# A nanobody against a Myxococcota SCP2 domain-containing protein

Target, the SCP2 domain-containing protein: MPDPKTDFEKNLPEKISSDPDNAKSIDAVFLFKISGDEGGTWTVNCKDDPGVKEGESGDPDCTLELTSEDWQTISDNPSSAMQLYFQGKLKVSGDAMKATKLQQLLG

Starting nanobody (VHH): QVQLVESGGGLVQPGGRLRLSCAASGFTFSGFIMQWYRQSPGTERELVAAINEDGSKTDYGDSVKGRFTISRDNAKTTVYLEMNSLKPEDTATYYCSAGLLWLQYWGRGTQVTVSS

Modelled complex:
């Protein structure tokens, strides 16, 4: 069962490092704010310095906010994201069109 | 629940034009970024065009910029791809996609073949 800390501190950094050019093709910086148990704040750089850093760094092109519970729900059942988004539990600010390119790493 | 049904594909000569349609149902269409992807055998799917929720912002892959136009009609819950000056390299299965962040919902695809 993936939790946000494992995903952002292990799985996603490994995915990015295995194919940095794939990550750079996204050409954006993302800020994830995950609240609750095993949550945290992470900056996912898909631009000049591909990788994941803890905390907020740089000027993110897109910021995503949700709970750790909802992150795990989406990971287990991606179709649940639609309902969560329209319920206001999955919040997006900035350039949401850039976020669709994250499927190259998260999908 | 989510359904995306592409149509309008077919066989066309180089330099020709086609208009693809994607009829959507099962979700609040106006809340989603809509996209077209394409894929040739042995390759990865590539983004062709994207359009935001109200149609005010679009994006295109480098190889189709200036030749293809994405549009949407939220009242008809339909997204379109107008393809002009078609080339053999545009031959692919074209997929409609509804984007919610990094998550995507896919149609079954429609075949476009550009050959003399």
């Amino acid at each position: 069962m993936p939790d946000p800390k494992t995903d952002f501190e292990k799985n996603l950094p490994e995915k990015i490092s295995s194919d940095p050019d794939n990550a750079k093709s996204i050409d954006a910086v993302f800020l994830f704010k995950i609240s609750g148990d095993e949550g945290g704040t992470w900056t996912v750089n898909c631009k000049d310095d591909p990788g994941v850093k803890e905390g907020e760094s740089g000027d993110p092109d897109c910021t995503l906010e949700l709970t750790s519970e909802d992150w795990q729900t989406i990971s287990d059942n991606p179709s649940s994201a639609m309902q969560l988004y329209f319920q206001g539990k999955l919040k997006v600010s900035g350039d949401a069109m850039k976020a669709t390119k994250l499927q190259q790493l998260l999908g | 629940q989510v359904q995306l049904v592409e149509s309008g594909g077919g066989l066309v000569q180089p330099g020709g034009r086609l208009r693809l349609s994607c009829a959507a149902s099962g979700f609040t269409f106006s809340g989603f970024i809509m996209q077209w992807y394409r894929q040739s055998p042995g390759t990865e799917r590539e983004l062709v065009a994207a359009i935001n929720e109200d149609g005010s912002k679009t994006d295109y892959g480098d190889s189709v910029k200036g030749r293809f136009t994405i549009s949407r009609d939220n009242a008809k819950t339909t997204v379109y791809l107008e393809m002009n000056s078609l080339k053999p390299e545009d031959t692919a299965t074209y997929y409609c996609s509804a984007g919610l962040l990094w998550l995507q919902y896919w149609g079954r695809g429609t075949q476009v073949t550009v050959s003399s």

The site is largely helical and hydrophobic. The nanobody's CDR3 reaches in among target Leu64, Trp71, Val92 and Leu102, CDR1 covers target Met82 and Phe86, and CDR1 and CDR2 meet around target Met97. Numbering runs sequentially along each chain rather than following an antibody scheme.

All structures and binding effects here are inferred by computation, and none has been observed experimentally. Each mutant is compared with the baseline, the best design up to that point. Mutations always refer to the nanobody.

## F27L, L100M, L101W

This mutant underperforms the starting design in silico. Binder Phe27 in CDR1 originally rests on target Met82, while in CDR3 Leu100 meets target Ala81, Met82 and Tyr85, and Leu101 meets target Leu64, Leu90 and Val92. Tryptophan may be too bulky here, but the mutant has no reliable pose to show it.

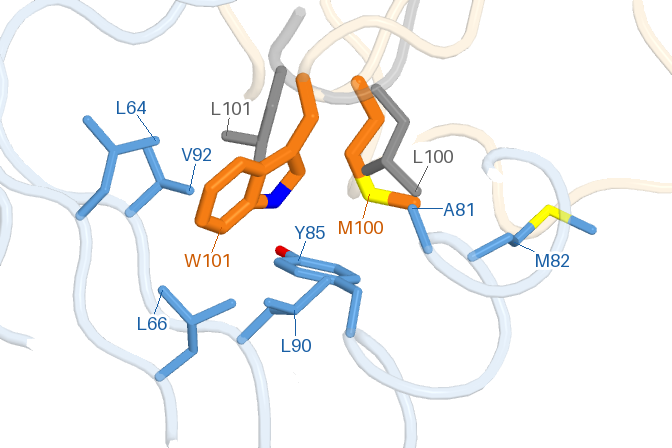
L101W and L100M near target Leu64, Met82, Tyr85 and Val92, with old side chains gray, new ones orange and target residues blue. Throughout, dashed lines are the polar contacts of just the one model drawn; the text goes by what most predictions agree on, which may be fewer bonds.

## I33V

I33V outperforms the baseline in silico and is carried forward. This CDR1 residue lies against target Ala96, Met97 and Thr100 both before and after. Valine keeps isoleucine's branched shape with one carbon fewer, so it may fit a tight space more comfortably.

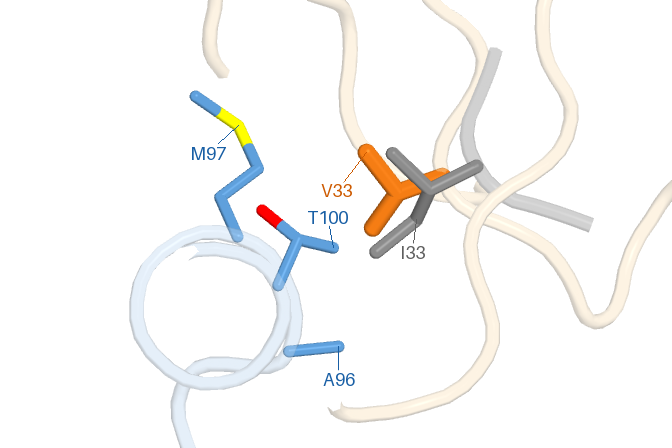
I33V beside target Ala96, Met97 and Thr100.

## I51A, E53W, W102S

Together these underperform by a wide margin in silico, and no dependable pose emerges. Binder Ile51 and Glu53 in CDR2 only graze the target, whereas Trp102 in CDR3 sits among target Trp71, Leu102, Gln103 and Leu106. Exchanging that large ring for a small polar group is the likeliest cause.

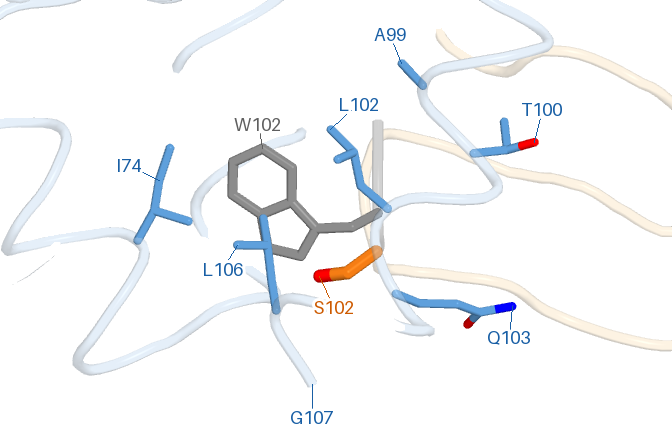
W102S near target Leu102, Gln103 and Leu106.

## V33W, I51F, L100F

The mutant heavily underperforms in silico. Aromatic rings replace binder Val33, which faces target Ala96, Met97 and Thr100, along with the peripheral Ile51 and CDR3's Leu100. Crowding is plausible, though the uncertain placement leaves its location unknown.

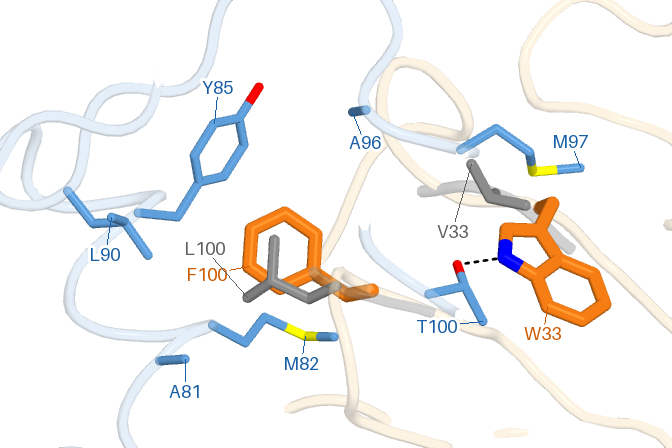
L100F and V33W near target Met82, Tyr85, Met97 and Thr100.

## F27Y, I51V, L101F

This combination outperforms the baseline by a large margin in silico and replaces it. Binder Phe101 keeps leucine's contacts with target Leu64 and Val92, gives up Leu90, and reaches Phe32, Cys62, Thr63, Ala99 and Leu102. Its backbone hydrogen-bonds to that of target Thr100. Binder residue 27 shifts from target Met82 to Phe86, and Val51 remains marginal.

A flat, nonpolar ring filling the pocket more completely is an attractive explanation, although L101F is not tested alone.

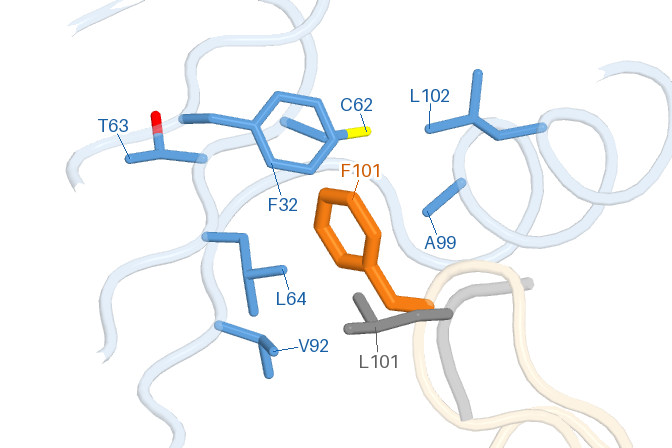
L101F among target Phe32, Cys62, Leu64, Val92 and Leu102.

## Y27K, T28A, A50F

In silico, the mutant falls far short of the baseline. Lysine removes the ring that binder Tyr27 lays on target Phe86, which Thr28 only brushes. Phenylalanine adds bulk in CDR2, where Ala50 skims target Met97. Either change could hurt, but there is no trustworthy pose to separate them.

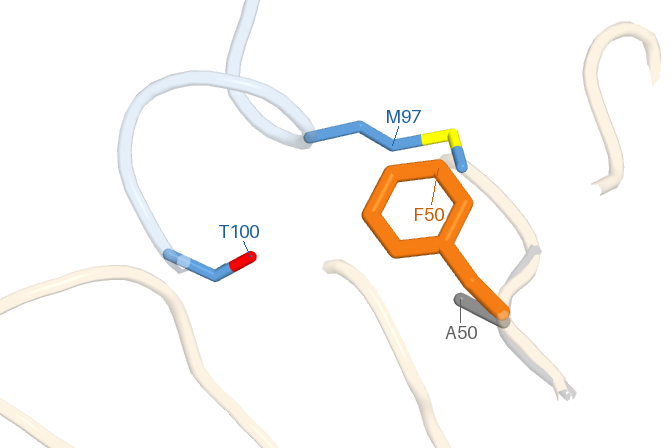
A50F near target Met97 and Thr100, overlaid on the earlier design's pose.

## V33I

Restoring isoleucine underperforms in silico. It touches the same target Ala96, Met97 and Thr100, while binder Phe101 loses target Thr63. Valine is thus preferred in both backgrounds, perhaps because the extra carbon nudges the nanobody out of its best fit.

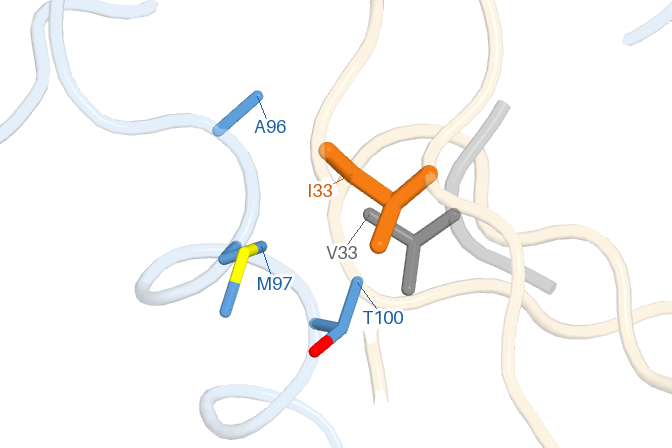
V33I against target Ala96, Met97 and Thr100.

## T28S, E53K, Y105D

This mutant underperforms the baseline in silico. At the end of CDR3, binder Tyr105 covers target Met82 and hydrogen-bonds to the backbone of Pro78. Aspartate loses that bond and scarcely reaches Met82, which binder Val2 also leaves. Binder Ser28 and Lys53 touch the target only lightly, so a charge beside the nonpolar methionine is a reasonable suspect.

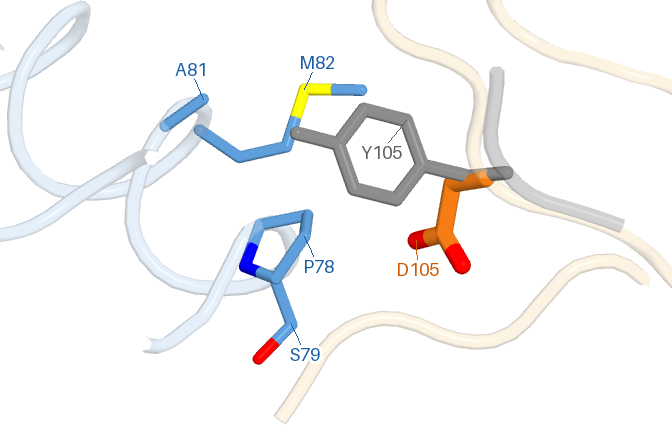
Y105D near target Pro78, Ala81 and Met82.

## G99P

G99P alone sharply underperforms in silico. Binder Gly99, at the start of CDR3, makes only glancing contact with target Thr100, yet the mutant cannot be placed with confidence. Proline restricts the backbone and removes its amide hydrogen, which probably distorts the loop carrying Phe101 and Trp102.

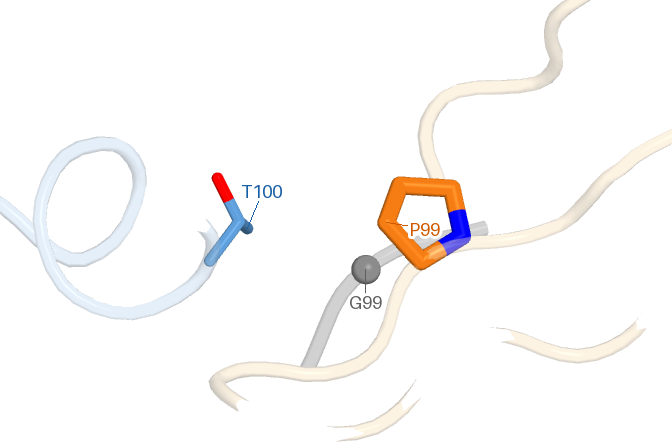
G99P beside target Thr100.

## G26D, G31V, L100Y

These mutations underperform badly in silico. In CDR1, Asp26 makes no lasting contact, like the glycine before it, while Val31 settles more fully on target Tyr85. Binder Tyr100 keeps target Ala81 and Tyr85 but loses Leu90. Binder Phe101 then trades target Phe32, Cys62 and Thr63 for Leu90 and Lys91, suggesting that added bulk pulls it out of position.

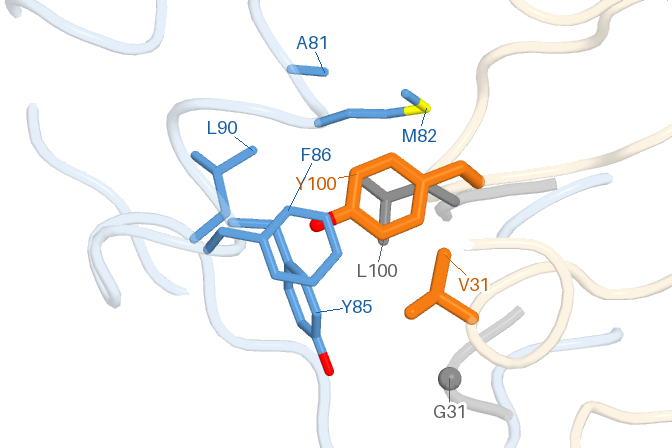
L100Y and G31V near target Ala81, Tyr85 and Leu90.

## N52L, G99S, F101E

The mutant greatly underperforms in silico and lacks a credible pose. Binder Asn52 normally leans on target Met97, and Gly99 grazes Thr100. F101E is the strongest suspect, since it would bury a carboxylate among target Leu64, Val92 and Leu102, at the cost of its surrounding water.

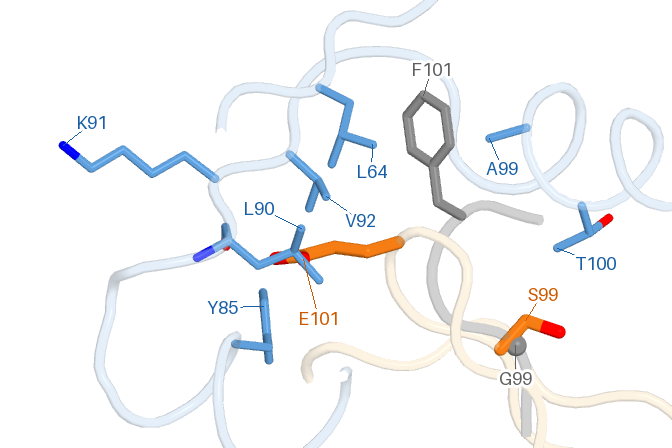
F101E and G99S near target Leu64, Val92 and Thr100, superimposed on the earlier design's pose.

## G26F, Y27F, E53K

In silico this mutant roughly matches the baseline, which stays. Binder Phe26 gains contact with target Phe86, Phe27 retains it, and Lys53 brushes target Val92 and Ala96. Extra contact at the rim brings no net gain here, and the Tyr27 hydroxyl appears dispensable.

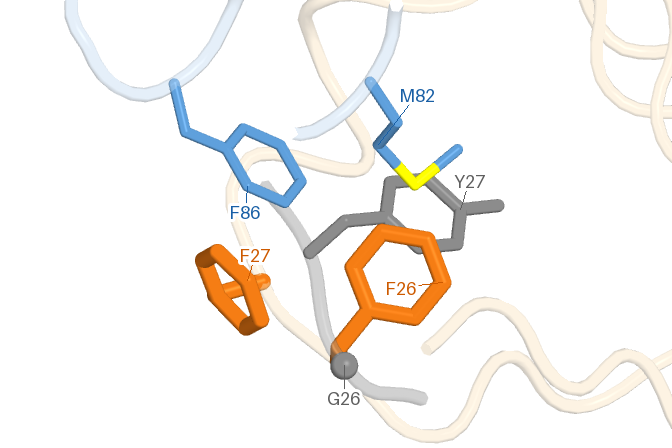
Y27F and G26F near target Met82 and Phe86.

## F32W, F101L, L103Q

The trio underperforms severely in silico, with no convincing placement. Tryptophan enlarges binder Phe32, which covers target Met82 and Phe86. Leucine takes the ring out of the pocket at 101, and glutamine brings polarity near target Ile74, Pro78 and Ala81. Earlier designs dock with Leu101, so that reversal probably is not the whole explanation.

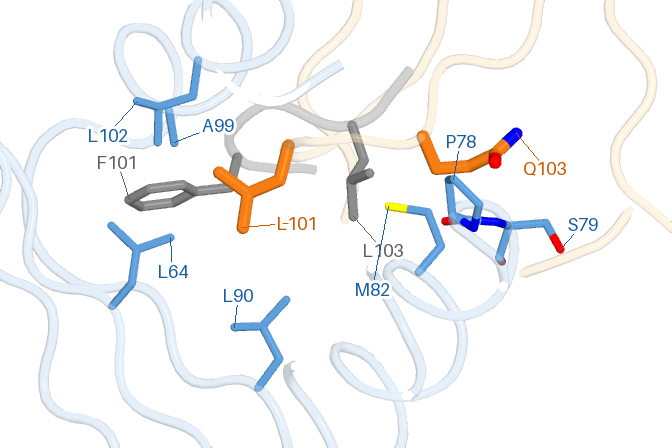
F101L and L103Q near target Leu64, Pro78, Met82 and Leu102.

## F101T, Q104N, Y105D

Here the mutant underperforms by a long way in silico. Binder Thr101 retains only target Leu64 and Val92 from phenylalanine's pocket. The shorter Asn104 loses glutamine's hydrogen bond to target Gln103, and Asp105 still touches Met82 but loses the bond to Pro78. An underfilled pocket and fewer polar links probably both contribute.

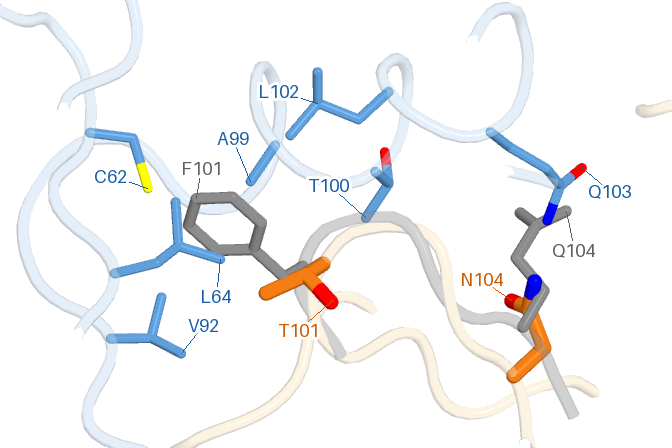
F101T and Q104N near target Leu64, Val92, Leu102 and Gln103.

## V33Q, N52E, W102Y

This set strongly underperforms in silico, and its pose is uncertain. Binder Gln33 and Glu52 put longer polar side chains where valine and asparagine meet target Met97. Tyrosine offers less nonpolar surface than binder Trp102 to target Leu64, Trp71, Leu102 and Leu106. Any of these could account for the loss.

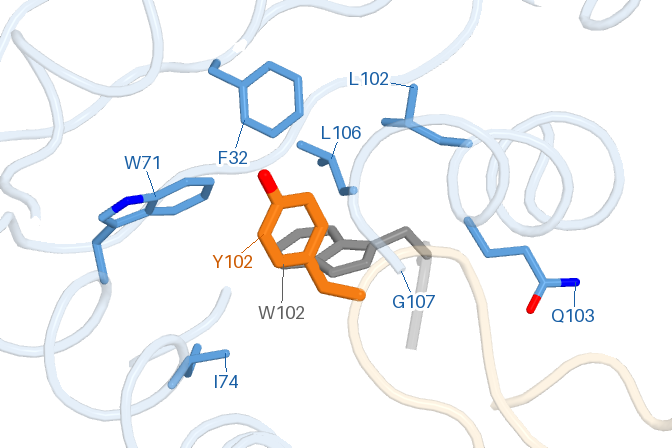
W102Y near target Trp71, Leu102 and Leu106, modelled onto the earlier design's pose.

## T28S, G99A, Y105N

The mutant outperforms in silico and becomes the baseline. Binder Ser28 still skims target Phe86, while Ala99 adds a light touch on Gln103. Binder Asn105 keeps target Met82 but loses the Pro78 hydrogen bond, so that bond is apparently not essential.

CDR3 seems to resettle: Leu103 packs against target Pro78 and Ala81, Leu100 releases Ala81, and Trp102 takes over target Phe32 from Phe101. Alanine may steady the loop, and neutral asparagine may suit Met82 better than aspartate, but neither effect is isolated.

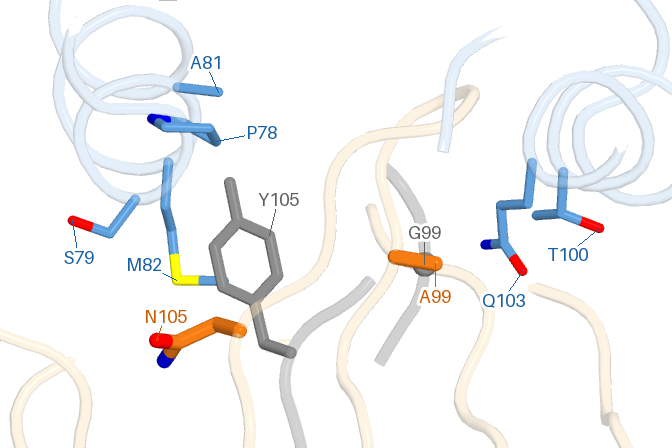
Y105N and G99A near target Pro78, Met82, Thr100 and Gln103.

## V51A

V51A performs about level with the baseline in silico and is not kept. Either side chain hardly reaches target Met97. The salt bridge from binder Asp59 to target Lys101 disappears without an evident penalty, suggesting that it contributes little.

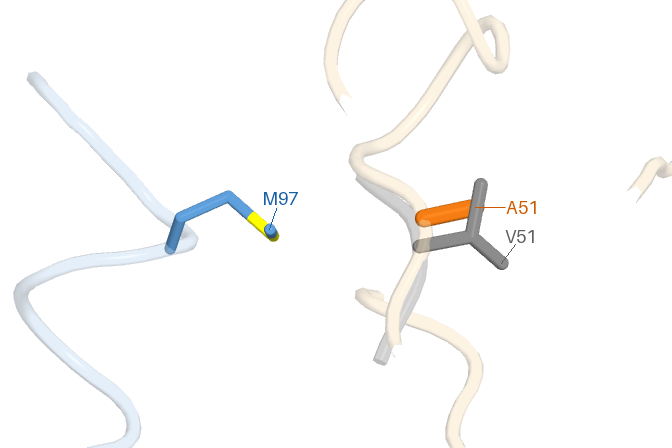
V51A beside target Met97.

## A50I, N52S, W102S

These changes markedly underperform in silico and yield no reliable pose. Binder Ala50 and Asn52 both rest on target Met97, and the mutations enlarge the first and shrink the second. Serine would vacate the space that binder Trp102 fills among target Phe32, Leu64, Trp71, Leu102 and Leu106, again the most plausible cause.

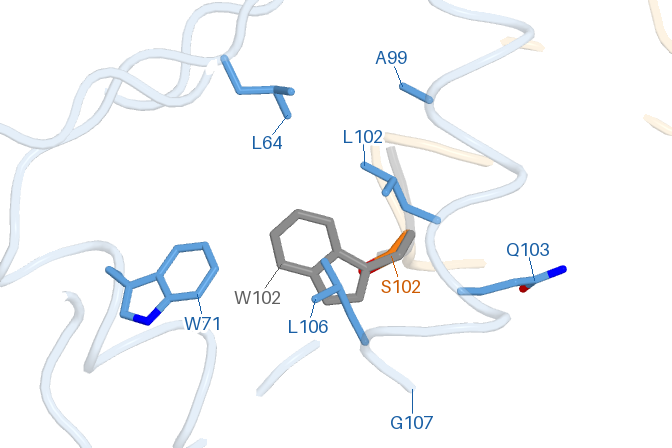
W102S near target Leu64, Trp71, Leu102 and Leu106.

## The resulting design

The best design carries F27Y, T28S, I33V, I51V, G99A, L101F and Y105N. It far outperforms the starting nanobody in silico, with a confidently predicted interface.

Final sequence: QVQLVESGGGLVQPGGRLRLSCAASGYSFSGFVMQWYRQSPGTERELVAAVNEDGSKTDYGDSVKGRFTISRDNAKTTVYLEMNSLKPEDTATYYCSAALFWLQNWGRGTQVTVSS

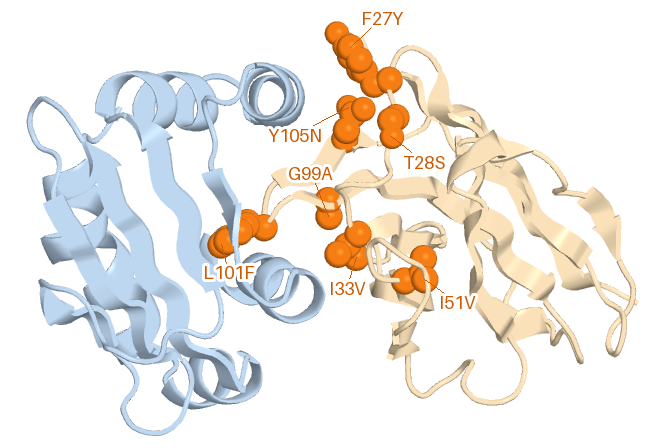
The final complex, with the target pale blue, the binder pale orange and side chains that differ from the start as orange spheres.

## What this target wants

The predictions favor an aromatic pair in CDR3: Phe101 against target Leu64, Val92 and Leu102, and Trp102 against target Phe32, Trp71 and Leu106. Binder Leu100 and Leu103 add nonpolar packing on either side, and Gln104 hydrogen-bonds to target Gln103, as does framework Tyr37.

Around target Met97, compact side chains are favored, most clearly binder Val33, alongside Ala50 and Asn52. Binder Lys57 and Asp59 pair with target Asp95 and Lys101, though the latter bridge seems optional. Rings at binder positions 27 and 32 suit target Phe86, while position 105 accepts neutral tyrosine or asparagine beside Met82.

The predictions disfavor proline at 99 and isoleucine in place of Val33. With less certainty, because the mutations come in groups, they also argue against small or charged residues at 101, smaller ones at 102, added bulk at 50 or 100, and aspartate at 105.